The binder covered a stretch of DNA gyrase subunit A built from strands and their connecting loops, where hydrophobic side chains lay beside exposed backbone and scattered charges. Every structure and binding outcome described here was computed rather than measured.

Target sequence: MTDGNQNIIIGTHFGYSVSFDEKDVRDMGRTATGVRGVKLRENDYVVGMDVLKHESEVLIITENGYGKRTAADEYAIKGRGGKGVKTANITEKNGKLVGLTTVSGEEDIMIITDKGVMIRFHADAISQTGRATLGVRLIKLDDDSIVSTMAKVEREEDEEVVAPLNEEVGSEGENSGSEASDAIE

Starting binder, 89 residues: PRIILEKNGNRIVATDDGYVAESAGRRFRLTREELELILAAAEEIRAEAEPENNRVFLNLKILIDGSTLYVALSSPGAKFALIRIRRRR

Predicted structure:
Amino acid sequence: MTDGNQNIIIGTHFGYSVSFDEKDVRDMGRTATGVRGVKLRENDYVVGMDVLKHESEVLIITENGYGKRTAADEYAIKGRGGKGVKTANITEKNGKLVGLTTVSGEEDIMIITDKGVMIRFHADAISQTGRATLGVRLIKLDDDSIVSTMAKVEREEDEEVVAPLNEEVGSEGENSGSEASDAIE
Amino acid sequence: PRIILEKNGNRIVATDDGYVAESAGRRFRLTREELELILAAAEEIRAEAEPENNRVFLNLKILIDGSTLYVALSSPGAKFALIRIRRRR
């Protein structure tokens, strides 16, 4: 963001992102502007929206407790004008997207499960991976539990903050063969 | 206060002295004209949307960033809308 205007990134449940800049919006009155974006697929919907700054990262959380941070550069003007680009590779393992936000490293992420469990992470403790990846497992959920919502909050230095697992997917049954897979940076 | 639109902690309400968008503990006052723009976009999306079990789902996300309000409205099968309201000096 080089001219004082801001890009907005929007994430969808099926794992796509769409971004907009000021030239893609038009006036809707004295104080309002707007844009109509891409037609969403059946059962898809917006799960998150935030200001995307050049030096920030896009953070996502999925239903099965996976997440990641990805540098804003991977999203540089891609998908604007209504065509979405992947912000996560969604599979049965990670589950669909439940939250998308942007972070600069001084934030905490709260997630809330469908059972009412609340977990708080430091955003900068969550692993960075590429735009079209599954992410890493941040927390092990009960088999019948999913993450239902996410919120970005101010960083707090207290004992209630949980360190994310950051376990990578596709370790060939790593839990059955290696103790070192418990903490993957 | 009367709820006009609400989804997952994002809401627009009517109060005794006006309209307010609320999200993440932040509030942003709306004029009647601004509210009507948001509601018109919601109506367009409802008209475009694909019903599920005879119901049309309207999703609402609100971001309040200083003196700027962003409202995203979406539903399966519809083009989503992003509305930005900025206070001028």
């Amino acid at each position: 963001m080089t001219d004082g205007n801001q890009n907005i990134i929007i994430g969808t449940h099926f794992g796509y992102s769409v971004s907009f800049d000021e030239k893609d919006v038009r006036d809707m009155g004295r104080t309002a502007t707007g844009v109509r974006g891409v037609k969403l697929r059946e059962n898809d919907y917006v799960v998150g929206m935030d200001v995307l700054k050049h030096e920030s990262e896009v953070l996502i959380i999925t239903e099965n407790g996976y997440g990641k941070r990805t540098a804003a550069d991977e999203y540089a003007i891609k998908g604007r004008g209504g065509k979405g680009v992947k912000t996560a590779n969604i599979t049965e393992k990670n589950g669909k997207l439940v939250g998308l936000t942007t972070v600069s490293g001084e934030e905490d992420i709260m997630i809330i499960t469908d059972k009412g469990v609340m977990i708080r992470f430091h955003a900068d403790a969550i692993s960075q991976t590429g735009r079209a990846t599954l992410g890493v497992r941040l927390i092990k959920l009960d088999d019948d539990s999913i993450v239902s919502t996410m919120a970005k909050v101010e960083r707090e230095e207290d004992e209630e903050v949980v360190a994310p697992l950051n376990e990578e997917v596709g370790s060939e049954g790593e839990n059955s063969g290696s103790e070192a897979s418990d903490a993957i940076e | 206060p009367r709820i006009i639109l609400e989804k997952n902690g994002n809401r627009i309400v009517a109060t005794d002295d006006g309209y307010v968008a609320e999200s993440a503990g932040r509030r942003f006052r709306l004029t009647r004209e601004e509210l009507e723009l948001i509601l018109a976009a919601a109506e367009e999306i409802r008209a475009e949307a694909e019903p599920e079990n005879n119901r049309v789902f309207l999703n609402l996300k609100i971001l309040i960033d200083g003196s700027t309000l962003y409202v995203a409205l979406s539903s399966p099968g519809a083009k989503f809308a992003l509305i930005r309201i900025r206070r001028r000096r």

All mutations were in the binder, and the contact partners named for them belong to the target.

## Variant 1: Leu63Gly and Ala78Glu

Leu63, on a binder strand, lay against Met49 and Asp50, while Ala78, in a loop, shared a backbone hydrogen bond with Leu40. The pair likely made a looser binder than the starting design and was dropped. No reliable bound arrangement emerged. Glycine removes a hydrophobic side chain and favors strands poorly, though the added charge could also have mattered.

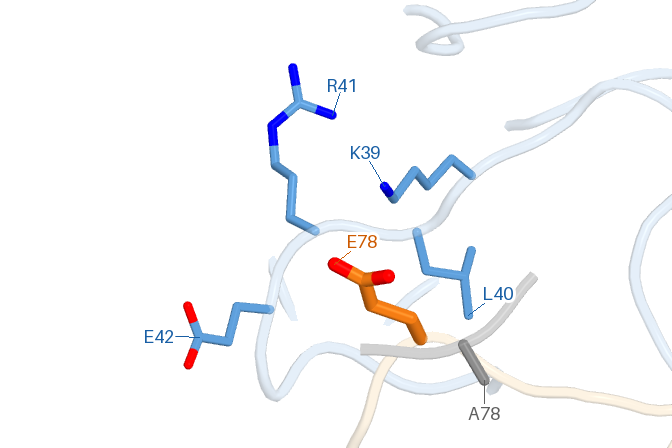
Ala78Glu near Lys39, Leu40, Arg41 and Glu42, with the old side chain gray, the new one orange and the target's residues blue. The close-ups each come from a single predicted structure, whose polar contacts are dashed; the description keeps to bonds found in a majority of the models.

## Variant 2: Asn59Leu and Leu63Phe

Asn59, on the same strand as Leu63, touched Tyr45 and hydrogen-bonded to the Val46 backbone. Leu63 again began against Met49 and Asp50. Were the binder to take on both mutations, the predicted result would be a loss of binding, so neither was kept. The model could not place this variant with confidence. Leucine cannot replace an amide's hydrogen bond, and phenylalanine may have been too bulky.

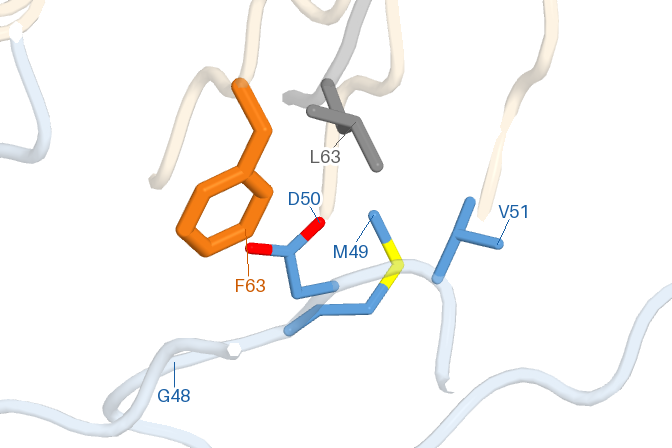
Leu63Phe beside Gly48, Met49, Asp50 and Val51.

## Variant 3: Lys61His, Phe80Leu and Ile83Phe

Lys61 touched Val47 and hydrogen-bonded to its backbone. Phe80, in a loop, sat among Ile10, Val18, Phe20, Gly37, Val38 and Leu40, and Ile83, on the last strand, met Met28. The model indicated improved binding, and this became the best design so far.

His61 rested on Val46, and Phe83 stayed on Met28. Leu80 kept only Phe20 and a backbone bond with Val38, while the binder's Asn59 and Ser74 lost their bonds to Val46. This thinner interface did not explain the gain.

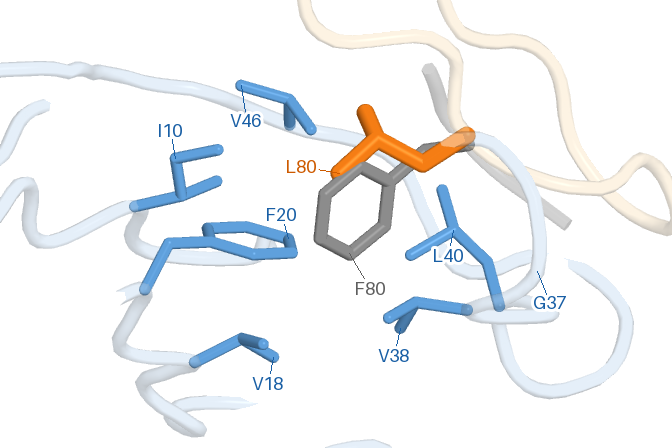
Phe80Leu among Ile10, Val18, Phe20, Val38 and Leu40.

## Variant 4: Glu48Trp and Phe83Thr

Glu48, on the binder's helix, formed a salt bridge with Arg36, and Phe83 lay on Met28. Set against the best design so far, this variant was predicted to be a much weaker binder and was discarded. Trp48 found no lasting partner, although Thr83 still reached Met28. Losing the charge pair, or offering methionine a small polar neighbor, may have been costly.

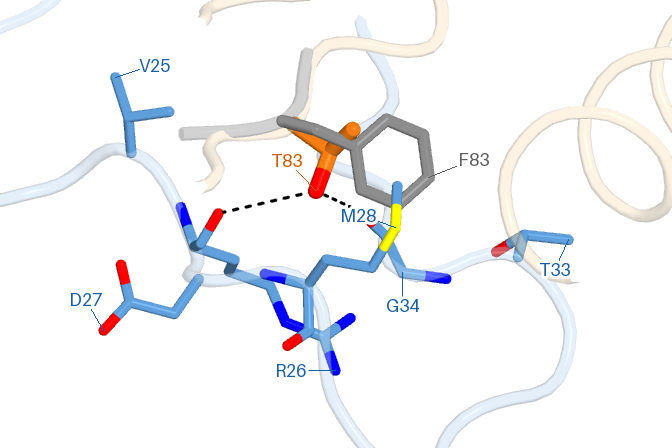
Phe83Thr near Val25, Met28, Thr33 and Gly34.

## Variant 5: Phe83Trp and Ile85Val

On the last strand, Phe83 contacted Met28 and Ile85 contacted Ala32. The variant was predicted to bind better and became the best design so far. The binder shifted: Trp83 spanned Met28 and Val35, Val85 moved to Met28, and the helix's Glu34 and Ile38 also reached that methionine. Fuller burial of Met28 may have outweighed lost backbone bonds to Leu40 and Val35.

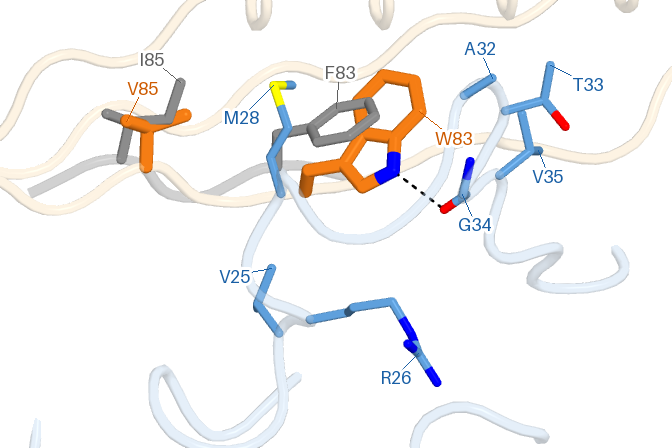
Phe83Trp and Ile85Val near Met28, Ala32 and Val35.

## Variant 6: Leu80Pro and Trp83Phe

Leu80 now touched Val46 and shared a backbone bond with Val38, while Trp83 covered Met28 and Val35. These mutations likely loosened binding and were not carried forward. Pro80 touched Leu40, Phe83 only grazed Ala32, and helix contacts with Met28 disappeared. Proline lacks a backbone NH and restricts a loop's shape, which could explain the lost Val38 bond.

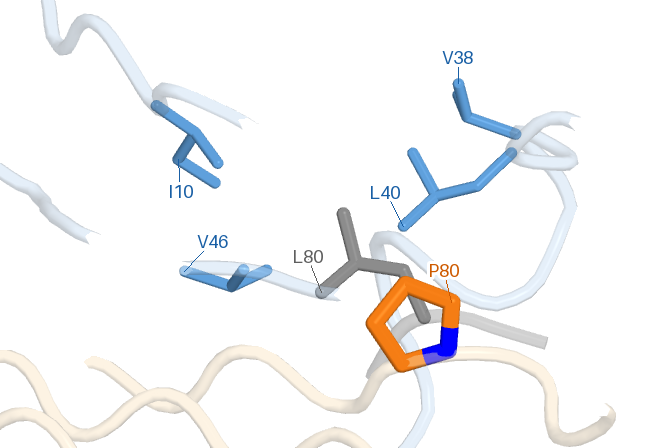
Leu80Pro near Ile10, Val38, Leu40 and Val46.

## Variant 7: Asn8Ala and Ala72Val

Asn8, in a loop, touched Thr149, and Ala72, on a strand, faced Met49. Adopting both would bring a large predicted loss of binding, so the best design so far stood. Ala8 had no stable contact. Val72 added Ile10, but the binder's His61 lost Gly48 and Met49, and its Asp65 lost Val51. The branched valine may have propped the neighboring strand away from the target.

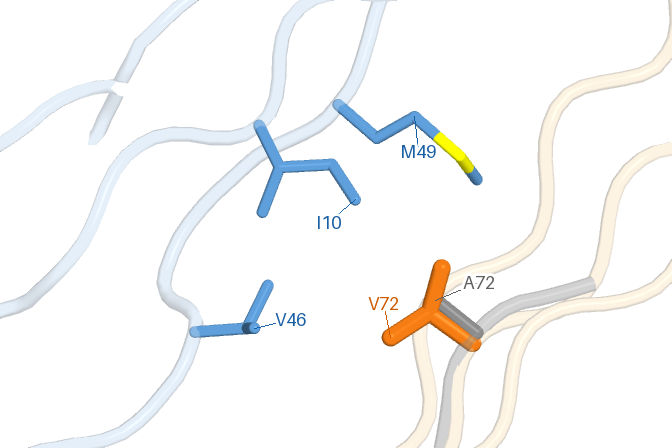
Ala72Val beside Ile10, Val46 and Met49.

## Variant 8: Leu37Trp, Leu80Trp and Val85Leu

Leu37, on the helix, touched Met28 and Gly29. Leu80 met Val46 and the Val38 backbone, and Val85 touched Met28. The model reported severely impaired binding, and all three were dropped.

Yet Trp37 added Ala32, Leu85 retained Met28, and Trp80 spread across Ile10, Phe20, Gly37, Val38, Leu40 and Val46. The contacts did not account for the loss, a reminder that touching more residues need not mean fitting better.

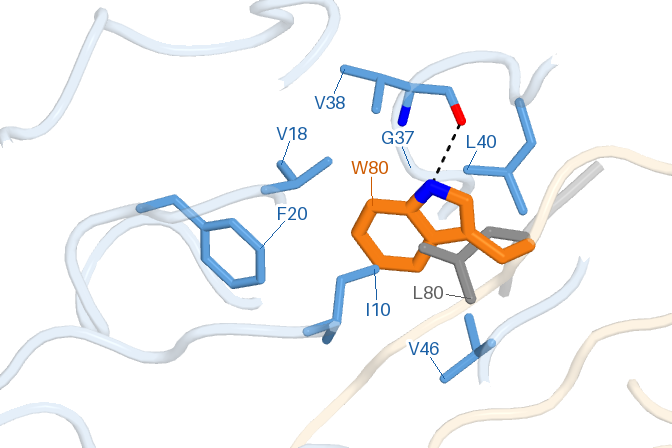
Leu80Trp among Ile10, Phe20, Val38, Leu40 and Val46.

## Variant 9: Glu44Arg and Trp83Phe

Glu44, on the helix, brushed Thr33, while Trp83 lay across Met28 and Val35. The computed variant was a stronger binder and became the best design so far. Arg44 had no consistent partner, and Phe83 only skimmed Ala32, Thr33 and Gly34. Elsewhere, the binder's Leu82 gained Val35 and its Arg86 formed a salt bridge with Glu22, so the benefit may have been indirect. Since Trp83Phe also appeared in variant 6, proline became the likelier cause of that earlier loss.

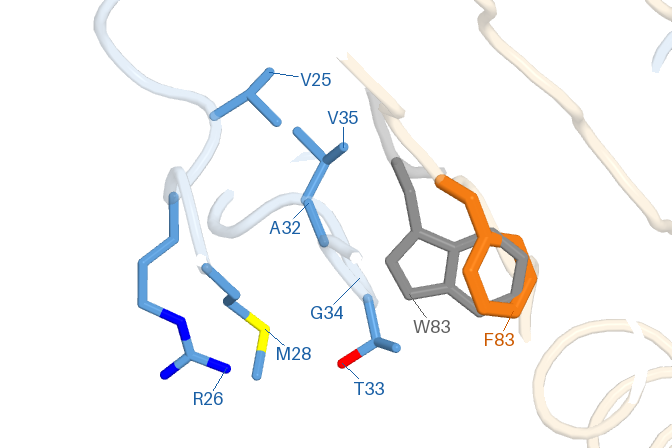
Trp83Phe near Met28, Ala32, Thr33, Gly34 and Val35.

## Variant 10: Leu63Pro and Leu82Tyr

Leu63 now contacted Ile8, Met49, Asp50 and Val51. Leu82, on the last strand, touched Ile10, Phe20 and Val35, with backbone bonds to Gly34 and Val35. This variant was predicted to bind far worse and was set aside. No dependable complex was obtained. Proline disrupts strand hydrogen bonding, and tyrosine would bring bulk and a hydroxyl into a hydrophobic patch, so either could have been responsible.

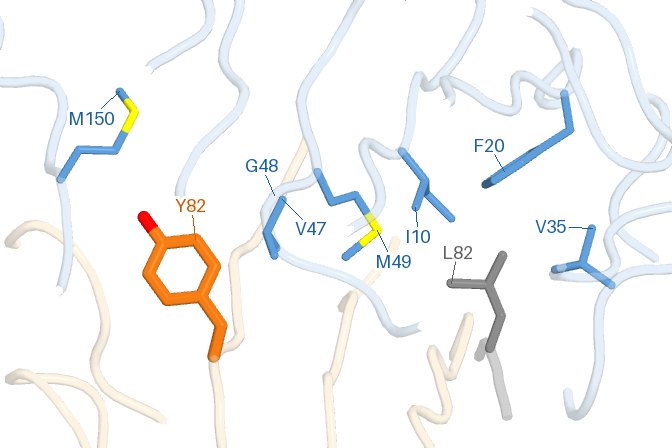
Leu82Tyr, laid onto the earlier design's pose, near Ile10, Phe20, Val35 and Met49.

## Variant 11: Leu63Ile and Leu82Ile

The same two leucines, one beside Ile8 and Met49 through Val51, the other among Ile10, Phe20 and Val35, became their isomers. This likely made a far looser binder, and the leucines stayed. Ile63 lost Ile8 and Val51, while Ile82 lost Ile10 and both backbone bonds. Isoleucine branches closer to the backbone, so shape apparently mattered even at similar hydrophobicity.

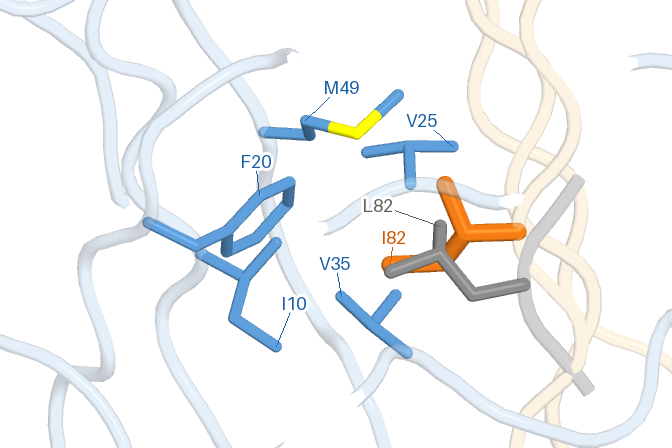
Leu82Ile near Ile10, Phe20 and Val35.

## Variant 12: Leu37Val and Arg87Ile

Leu37 by now only grazed Thr31, and Arg87, on the last strand, lightly touched Arg30. Taking on both was predicted to improve binding, making this the best design so far. Val37 had no regular contact, but Ile87 settled against Arg30. That arginine also gained a salt bridge to the binder's Glu34 and a hydrogen bond to the backbone of the binder's Arg29. Removing a nearby positive charge plausibly let it approach.

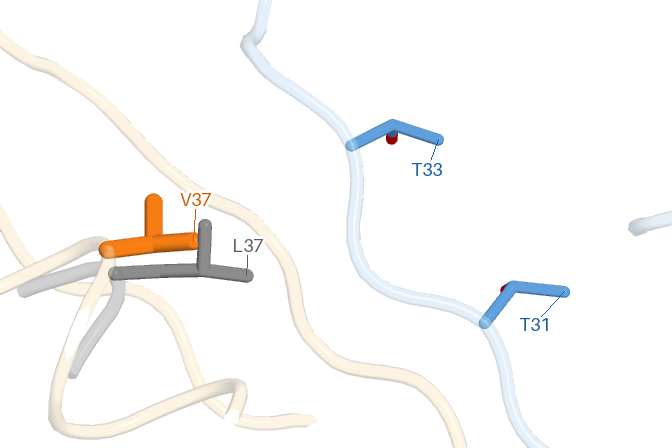
Leu37Val near Thr31 and Thr33.

## Variant 13: Glu34Lys, Leu80Lys and Phe83Leu

Glu34 touched Ala32 and paired with Arg30, Leu80 rested on Leu40, and Phe83 skimmed Thr33 through Val35. The model gave sharply impaired binding, and none was retained. The binder shifted, Lys34 lost steady contact, Lys80 touched Val38, and Leu83 remained peripheral. Reversing the charge opposite Arg30 probably hurt, as might placing lysine by hydrophobic residues.

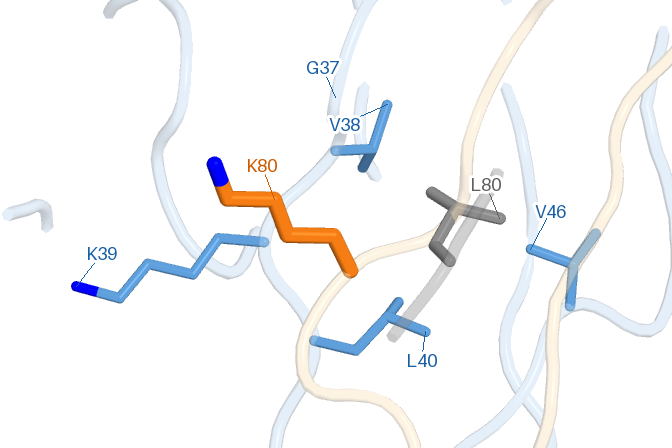
Leu80Lys near Val38, Lys39, Leu40 and Val46.

## Variant 14: Leu63Phe and Ser74His

Leu63 lay against Ile8 and Met49 through Val51. Ser74, on the adjacent strand, touched Tyr45 and Val46 and hydrogen-bonded to the Val46 backbone. The variant was computed to be a much weaker binder and was rejected. As in variant 2, which shared Phe63, its placement was uncertain. Both rings may have crowded sites suited to smaller side chains.

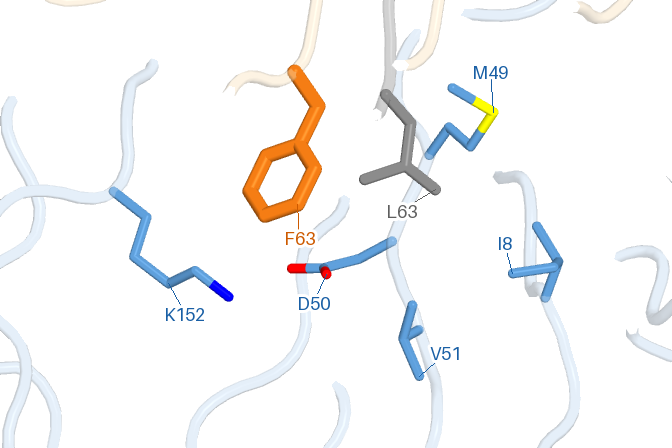
Leu63Phe near Ile8, Met49, Asp50 and Val51.

## Variant 15: Arg29Ile, Asp65Ser and Leu82Phe

Arg29 bonded to Arg30 through its own backbone. Asp65 touched Val51 and lay near the like-charged Glu22, while Leu82 contacted Ile10, Phe20, Val35 and Val38. The variant was predicted to bind worse and was not kept.

Ile29 made no lasting contact, and Ser65 only brushed Val51. Phe82 reached Val25 and Met49, but the binder shifted, losing the salt bridge to Arg30 and the backbone bond from its Arg84 to Thr33. The larger ring may have displaced the strand.

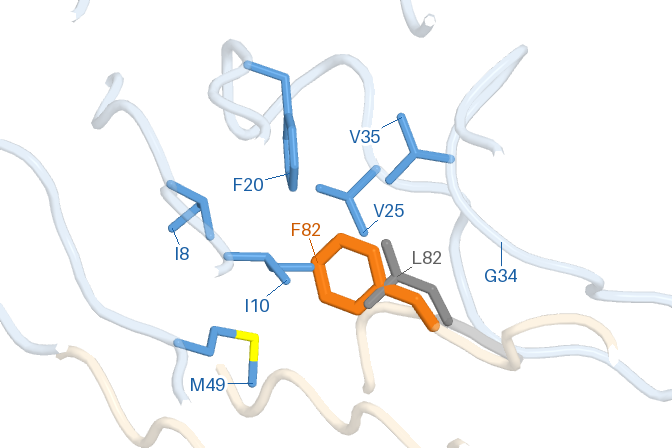
Leu82Phe among Ile10, Phe20, Val25, Val35 and Met49.

## The resulting design and the target's preferences

The best design overall was variant 12, carrying Leu37Val, Glu44Arg, Lys61His, Phe80Leu, Ile83Phe, Ile85Val and Arg87Ile. It was predicted to bind far better than the start, with a confidently modelled interface.

Final binder: PRIILEKNGNRIVATDDGYVAESAGRRFRLTREELEVILAAAERIRAEAEPENNRVFLNLHILIDGSTLYVALSSPGAKLALFRVRIRR

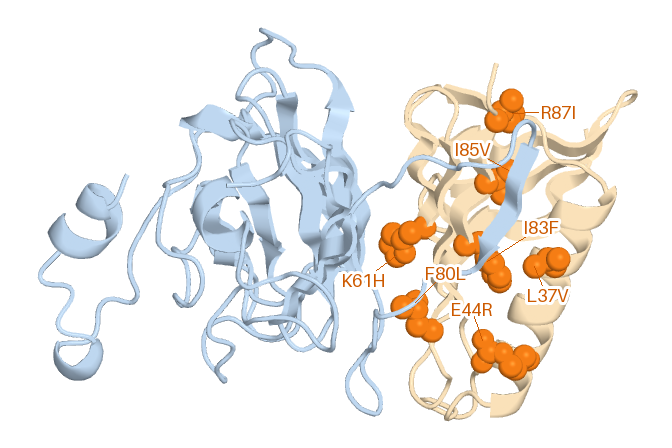
The whole final complex, with the target pale blue, the binder pale orange and the side chains that differ from the start as orange spheres.

Because mutations always came in groups, preferences at single positions remained inferences. The predictions favored leucine at binder positions 63 and 82, covering the target's hydrophobic surface around Ile8, Ile10, Phe20, Val35 and Met49. Every variant replacing either ranked lower. They also favored small Ala72 against Met49, Ser74 bonding to Val46, His61 along Val46 through Met49, and Leu80 by Leu40.

Binder residues 82, 84 and 86 held the target's Val35, Thr33 and Thr31 through backbone hydrogen bonds. Beside the target's Arg30, the predictions favored an acidic residue at binder position 34 and a hydrophobic one at 87. They disfavored variants with proline at 63 or 80, extra bulk at 63, 72, 74 or 82, tryptophan or lysine at 80, or a positive charge facing Arg30.